# Substitutions in a minibinder for adenosylcobinamide kinase

The target is adenosylcobinamide kinase from Silvanigrellales.

Target sequence: MENNQSIIALLLGGAHSGKSQFAENCAAHWHSVAYYATGGQIENSPEWENRILRHKERRPSHWLTIEYPMEIEDVATICKQENPEILIIDCLTLWMGWKLSKYFHSYSQIQLLKHLETESIHLLKEVQNINLPVLVVSNEVGEGVVPSSDSGRLFREAMGYINQLFAEAAKLISFSIASQNLLLKNSNMKMQNGFSPLGIINAEYIFSELNFK

Starting binder sequence: MKKMRKVYLVALKTPKENLIKVLKFSKKNGIRLKEISPEGDNIVAILSAKTEEQVRKLLKEFGINAEGKDLNKVKLEGEFSSAYVELVEEEAD

Predicted starting complex, target first:
Amino acid sequence: MENNQSIIALLLGGAHSGKSQFAENCAAHWHSVAYYATGGQIENSPEWENRILRHKERRPSHWLTIEYPMEIEDVATICKQENPEILIIDCLTLWMGWKLSKYFHSYSQIQLLKHLETESIHLLKEVQNINLPVLVVSNEVGEGVVPSSDSGRLFREAMGYINQLFAEAAKLISFSIASQNLLLKNSNMKMQNGFSPLGIINAEYIFSELNFK
Amino acid sequence: MKKMRKVYLVALKTPKENLIKVLKFSKKNGIRLKEISPEGDNIVAILSAKTEEQVRKLLKEFGINAEGKDLNKVKLEGEFSSAYVELVEEEAD
Repeated sequence: MENNQSIIALLLGGAHSGKSQFAENCAAHWHSVAYYATGGQIENSPEWENRILRHKERRPSHWLTIEYPMEIEDVATICKQENPEILIIDCLTLWMGWKLSKYFHSYSQIQLLKHLETESIHLLKEVQNINLPVLVVSNEVGEGVVPSSDSGRLFREAMGYINQLFAEAAKLISFSIASQNLLLKNSNMKMQNGFSPLGIINAEYIFSELNFK
Repeated sequence: MKKMRKVYLVALKTPKENLIKVLKFSKKNGIRLKEISPEGDNIVAILSAKTEEQVRKLLKEFGINAEGKDLNKVKLEGEFSSAYVELVEEEAD
């Protein structure tokens, strides 16, 4: 029995790794793209008219852009109505930042981490139920970041949780470093005697694997 | 080289409860949704329409009176919704 669920590619990397460009390069193989942007938003009423200009100067003009804080349920509703061929979520890092900021003063620190884990499980469930190929961009944050605050340490732990949660669900995982993309997982490739061949991949590989079915 | 066409871009600001209305109306009327973003208790949808009639129908649906107005580049206000309309050239597919 097969569940109707999204096929997820998790695209990991550090800051300035090329991971968002890799996601865009992958998505360029599809004609109809929905892009969930969790990083950039304009909230000033006098400036909302200028969104036409910003739109003309960003992503390919035929993509549909959905901006956070539109919630994942709204993203799913939009995808169901618009029926794109693929969804990009760019990125889990900023999404988690917004959720942590929203709830930081509502919970004790132990309760906050558990709540962020619950929010992450909910996000994954909603993403899976969209029933599309989904490219999910996220940061690997376990290296080079020295948390100096409670919120920084909580963010690092919550990011580790959500990355592992999405990685377990993903068909494909890549890691971008210096604009090179290393394959970490393809669920169609099983370990044999503790070995799984991995290599450098490009956007065409992601495209072909997400269309395989 | 590439063929250009004129289209109307509409930035529609409307209460967030109108999300489904925006999606269904635009699809039913051949108006393309290009972007959707939050704005406080509202959403802002960027829409593309091929004809002035499509734009006037959209504005009327959201309670924005554009009767007698030139839609080349205009800001319009309704009771609960607002719109900015601009006629632009874009690359034809």

Every structure and binding verdict here comes from a prediction of the interface, not a measurement.

## L23N+K34Q

Problem: What does L23N+K34Q do, in the binder's first helix and second strand?

Solution: Predicted affinity is far lower, so the starting design stays. Binder Leu23 originally rests against target Thr77, Ile78 and Gln81, while binder Lys34 touches target His55 and hydrogen-bonds to the backbone of Ser61 and Thr65. The mutant cannot be placed reliably, and neither substitution can be blamed alone.

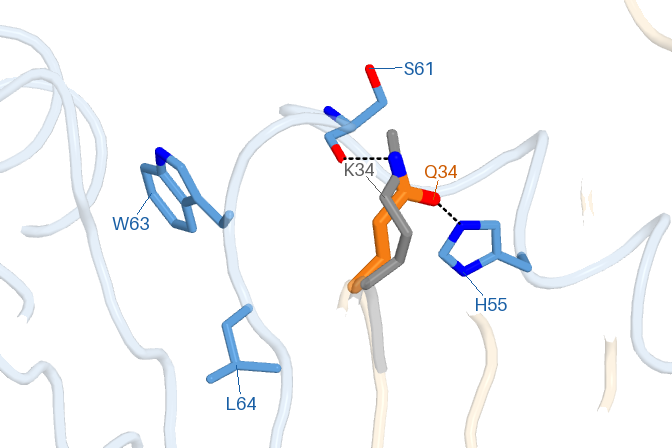
K34Q, with the old side chain gray, the new one orange, and target His55, Ser61, Trp63 and Leu64 blue. These views use one predicted model apiece and draw its polar contacts as dashes; the description keeps to bonds found in a majority of the models.

## A11M

Problem: How does the longer side chain of A11M fare in the first strand?

Solution: Predicted binding is about the same, and alanine stays. Methionine keeps alanine's contacts with target Trp48 and Ile52 and adds Arg51, but losses at binder Pro38 and Val44 may offset the gain.

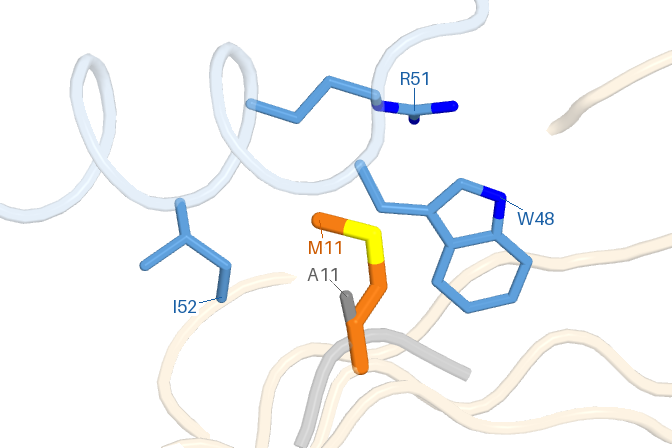
A11M beside target Trp48, Arg51 and Ile52.

## S82I

Problem: Does S82I, a hydrophobic substitution in the fifth strand, matter?

Solution: The predicted effect is neutral, and it is not kept. Both side chains touch target Trp48, and new contacts elsewhere bring no evident benefit.

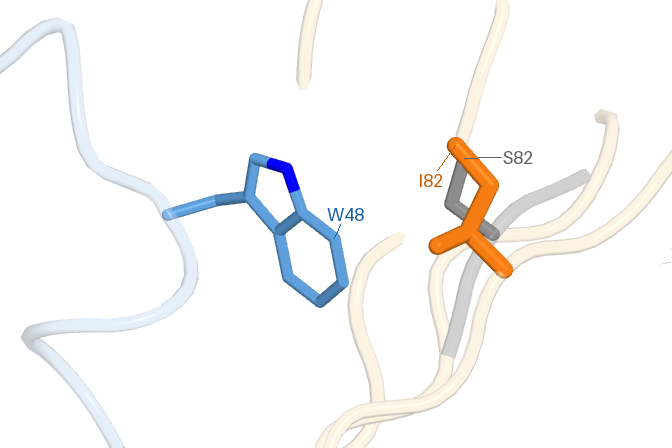
S82I beside target Trp48.

## V44R

Problem: What happens when V44R adds a positive charge to the third strand?

Solution: The mutant is a better predicted binder and becomes the best design so far. Arginine, like valine, lies against target Trp48, although its charge sits near target Arg51. Binder Glu35 gains a salt bridge to that same Arg51, which may help, but other contacts disappear and the cause is uncertain.

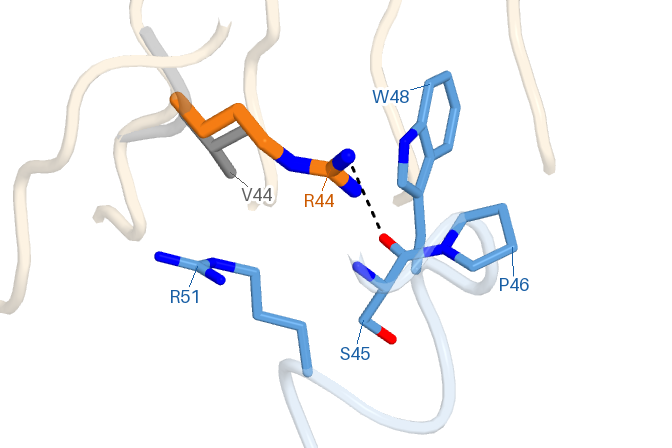
V44R with target Ser45, Pro46, Trp48 and Arg51.

## L33Q

Problem: How does the second strand take the polar substitution L33Q?

Solution: It is expected to hurt badly and is dropped. Binder Leu33 sits against target Leu64, whereas the mutant has no dependable binding arrangement. Glutamine is probably a poor partner for that hydrophobic side chain.

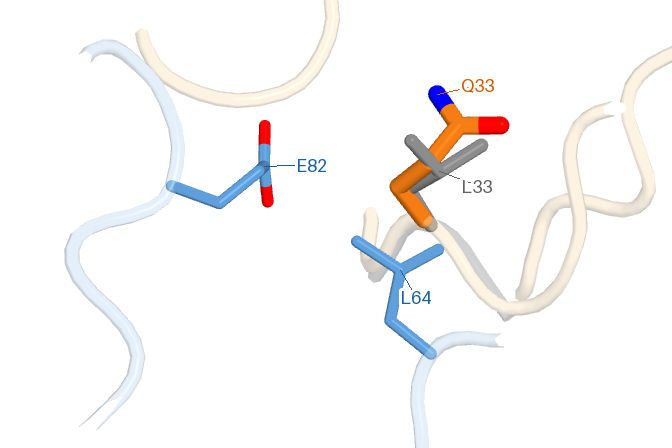
L33Q with target Leu64 and Glu82.

## E35F

Problem: What comes of E35F, which trades a second-strand acid for an aromatic ring?

Solution: Predicted affinity is much higher, making V44R+E35F the best design so far. Binder Glu35 forms a salt bridge with target Arg51 and a hydrogen bond with His55, but lies near the target's negatively charged Glu67. Phenylalanine instead settles against target Ile42, Thr65 and Glu67. Added packing and relief from repulsion plausibly outweigh the lost polar bonds.

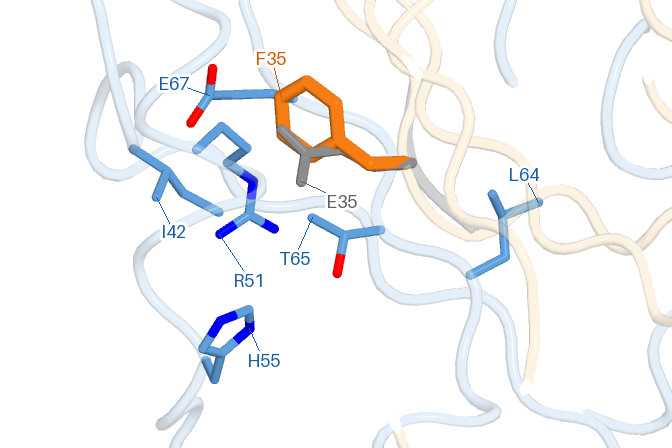
E35F among target Ile42, Arg51, His55, Thr65 and Glu67.

## R44H

Problem: Back in the third strand, how does R44H compare?

Solution: This mutant is predicted to bind worse, so arginine remains. In the best design so far, binder Arg44 touches target Trp48 and now also hydrogen-bonds to the backbone of target Glu43. Histidine only grazes target Trp48 and Arg51, suggesting that it lacks the reach.

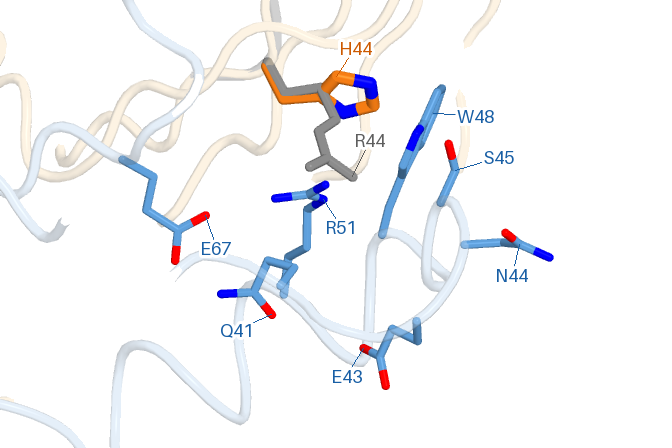
R44H near target Glu43, Trp48 and Arg51.

## L33W

Problem: What does the extra bulk of L33W do in the second strand?

Solution: The predicted effect is strongly negative, and leucine stays. Tryptophan retains contacts with target Leu64 and Glu82, adds Ile66 and Ile78, and hydrogen-bonds to Glu82. However, binder Lys27 loses its hydrogen bond to the target's Glu82 backbone, and binder Lys75 its salt bridge to target Glu49. Accommodating the ring may disturb the wider interface.

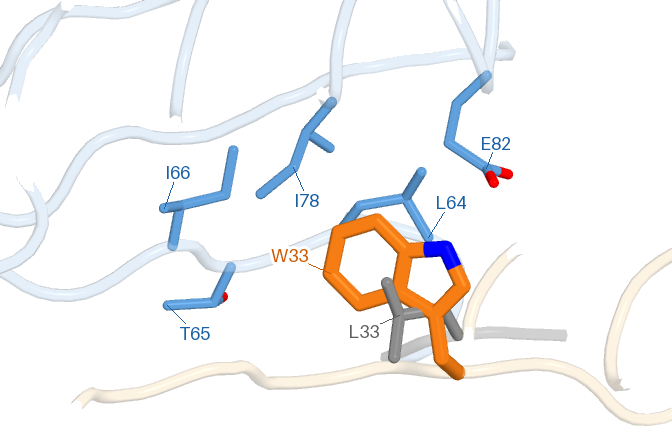
L33W among target Leu64, Ile66, Ile78 and Glu82.

## L33Y

Problem: How does a smaller aromatic residue, from L33Y, fare there?

Solution: The mutant is a far poorer predicted binder and is set aside. Leucine's contacts with target Leu64 and Glu82 give way to a complex too uncertain to interpret. Together with glutamine and tryptophan, this suggests a need for both modest size and hydrophobicity.

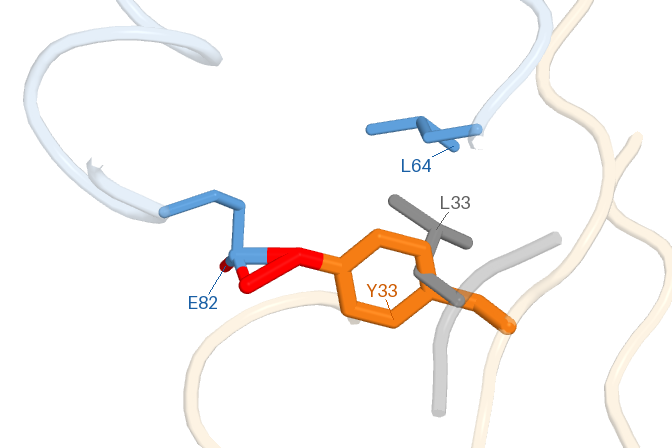
L33Y beside target Leu64 and Glu82.

## S37A

Problem: Does removing a second-strand hydroxyl with S37A make a difference?

Solution: Predicted affinity is essentially unchanged, so serine stays. Binder Ser37 only brushes target Glu67 and Met70, and alanine's firmer contact with Glu67 apparently adds little.

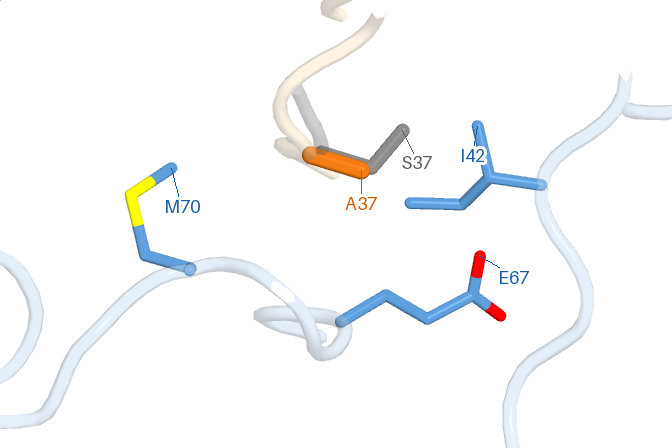
S37A near target Ile42, Glu67 and Met70.

## R32Y+E86Q

Problem: What follows when R32Y+E86Q removes charges from the second and fifth strands?

Solution: The pair is expected to hurt greatly and is discarded. Binder Arg32 skims target His62, while tyrosine finds no lasting partner. Binder residue 86 exchanges a faint contact with target Leu53 for faint ones with Glu49 and Ile52. Binder Lys24 and Leu33 also lose contact with target Gln81 and Glu82, respectively. These small shifts do not readily explain so large a drop.

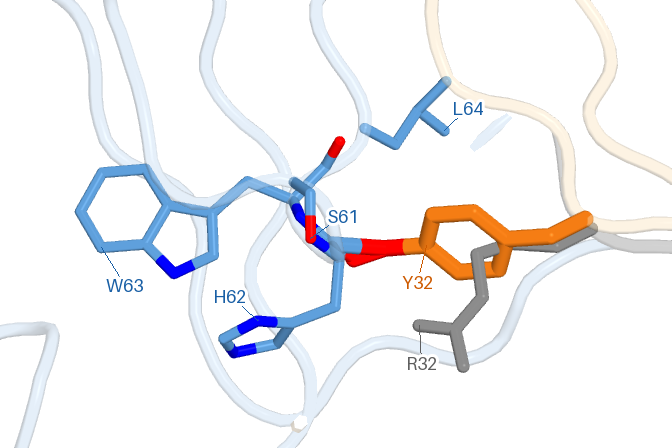
R32Y alongside target Ser61, His62, Trp63 and Leu64.

## L12S+K75A

Problem: What is the effect of shortening side chains in the first and fourth strands with L12S+K75A?

Solution: Predicted affinity is lower, and neither substitution is kept. Binder Leu12 hardly reaches target Trp48, while binder Lys75 forms a salt bridge with target Glu49. Neither replacement holds a contact. The lost bridge is a plausible cause, though the pair leaves that unresolved.

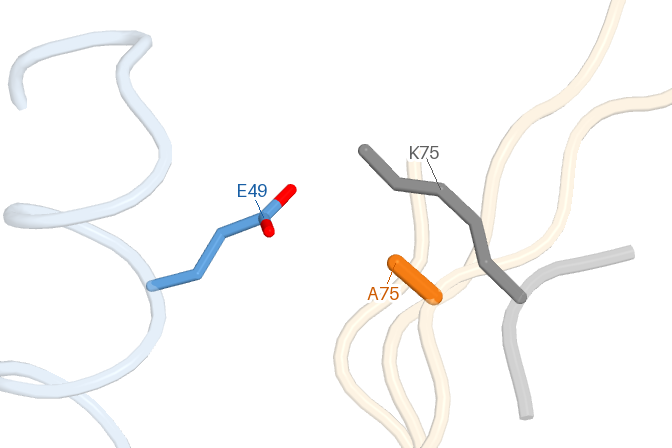
K75A with target Glu49.

## P38D

Problem: How does P38D, which adds an acid to the second strand, perform?

Solution: Its predicted effect is negative, so it is dropped. Aspartate preserves proline's contacts with target Pro69 and Met70, but brings a negative charge near target Asp74, probably causing repulsion.

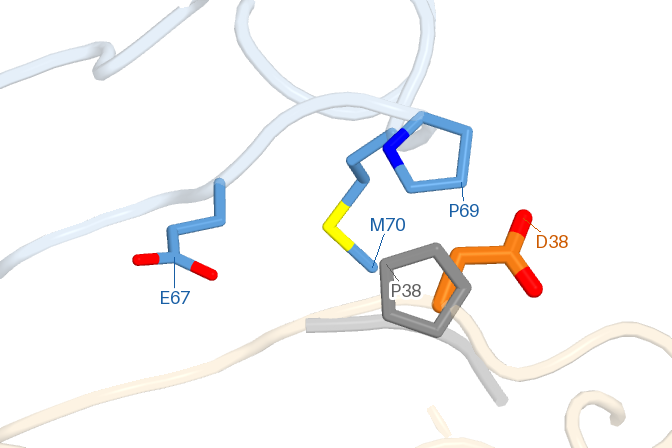
P38D beside target Glu67, Pro69 and Met70.

## K13R+I46R

Problem: What do the arginines of K13R+I46R do in the first and third strands?

Solution: They make a poorer predicted binder and are not carried forward. Binder residue 13 loses its light touch on target Trp48. At binder position 46, hydrophobic packing against target Ile52 becomes a hydrogen bond to its backbone. That may be a poor trade, but neither substitution is tested alone.

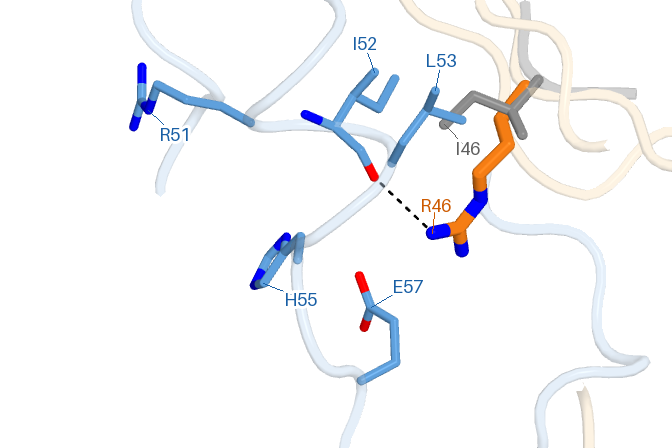
I46R near target Arg51, Ile52, Leu53 and His55.

## I20L+P38A

Problem: How does the nonpolar pair I20L+P38A fare in the first helix and second strand?

Solution: The mutant is predicted to bind better, and both substitutions are kept. Where binder Ile20 only grazes target Thr77, leucine rests against Thr77 and Gln81, and binder Leu23 gains contact with Thr77 too. Binder Ala38 maintains proline's contacts with target Pro69 and Met70. Closer helix packing may explain the gain, although either substitution could contribute.

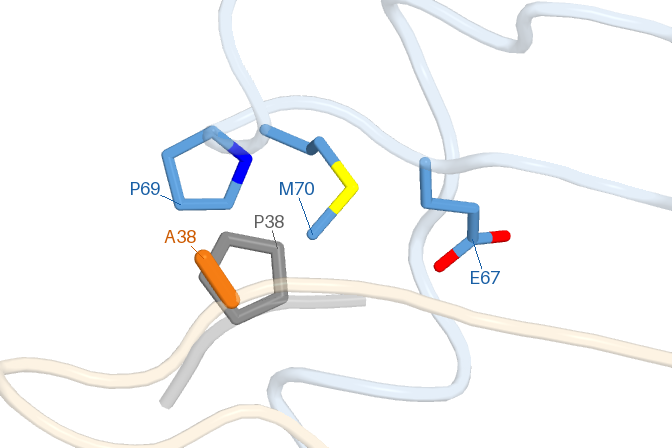
P38A with target Glu67, Pro69 and Met70.

## I20L+E35F+P38A+V44R

The best design overall carries these four substitutions. Its predicted affinity is far higher than the starting design's, and its interface is modelled with confidence.

Final binder sequence: MKKMRKVYLVALKTPKENLLKVLKFSKKNGIRLKFISAEGDNIRAILSAKTEEQVRKLLKEFGINAEGKDLNKVKLEGEFSSAYVELVEEEAD

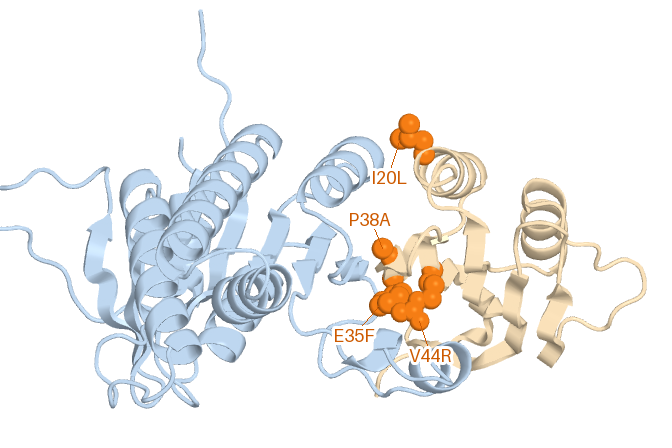
The whole final complex, with the target pale blue, the binder pale orange and side chains that differ from the start as orange spheres.

## What this target wants from a binder

The predictions favor a binder strand paired with the target's own, through backbone hydrogen bonds from binder Lys34 and Ile36 to target Thr65 and Glu67. Along that binder strand, they prefer leucine at 33 against target Leu64, phenylalanine over glutamate at 35, and a compact, uncharged residue at 38 against target Pro69 and Met70.

In the modelled complex, binder Leu19, Leu20 and Leu23 present a hydrophobic face to the target helix around Thr77 and Ile78. Near target Trp48 and Ile52, the favored design has a long arginine at binder position 44, reaching the target's Glu43 backbone, and a hydrophobic isoleucine at 46. Support for the helix leucines and Ile46 is less direct, coming from contacts and paired substitutions.

The predictions disfavor polar or bulky aromatic residues at binder position 33, histidine at 44, and acids near target Glu67 or Asp74. Extra contacts alone do not ensure higher predicted affinity, especially when others are lost elsewhere.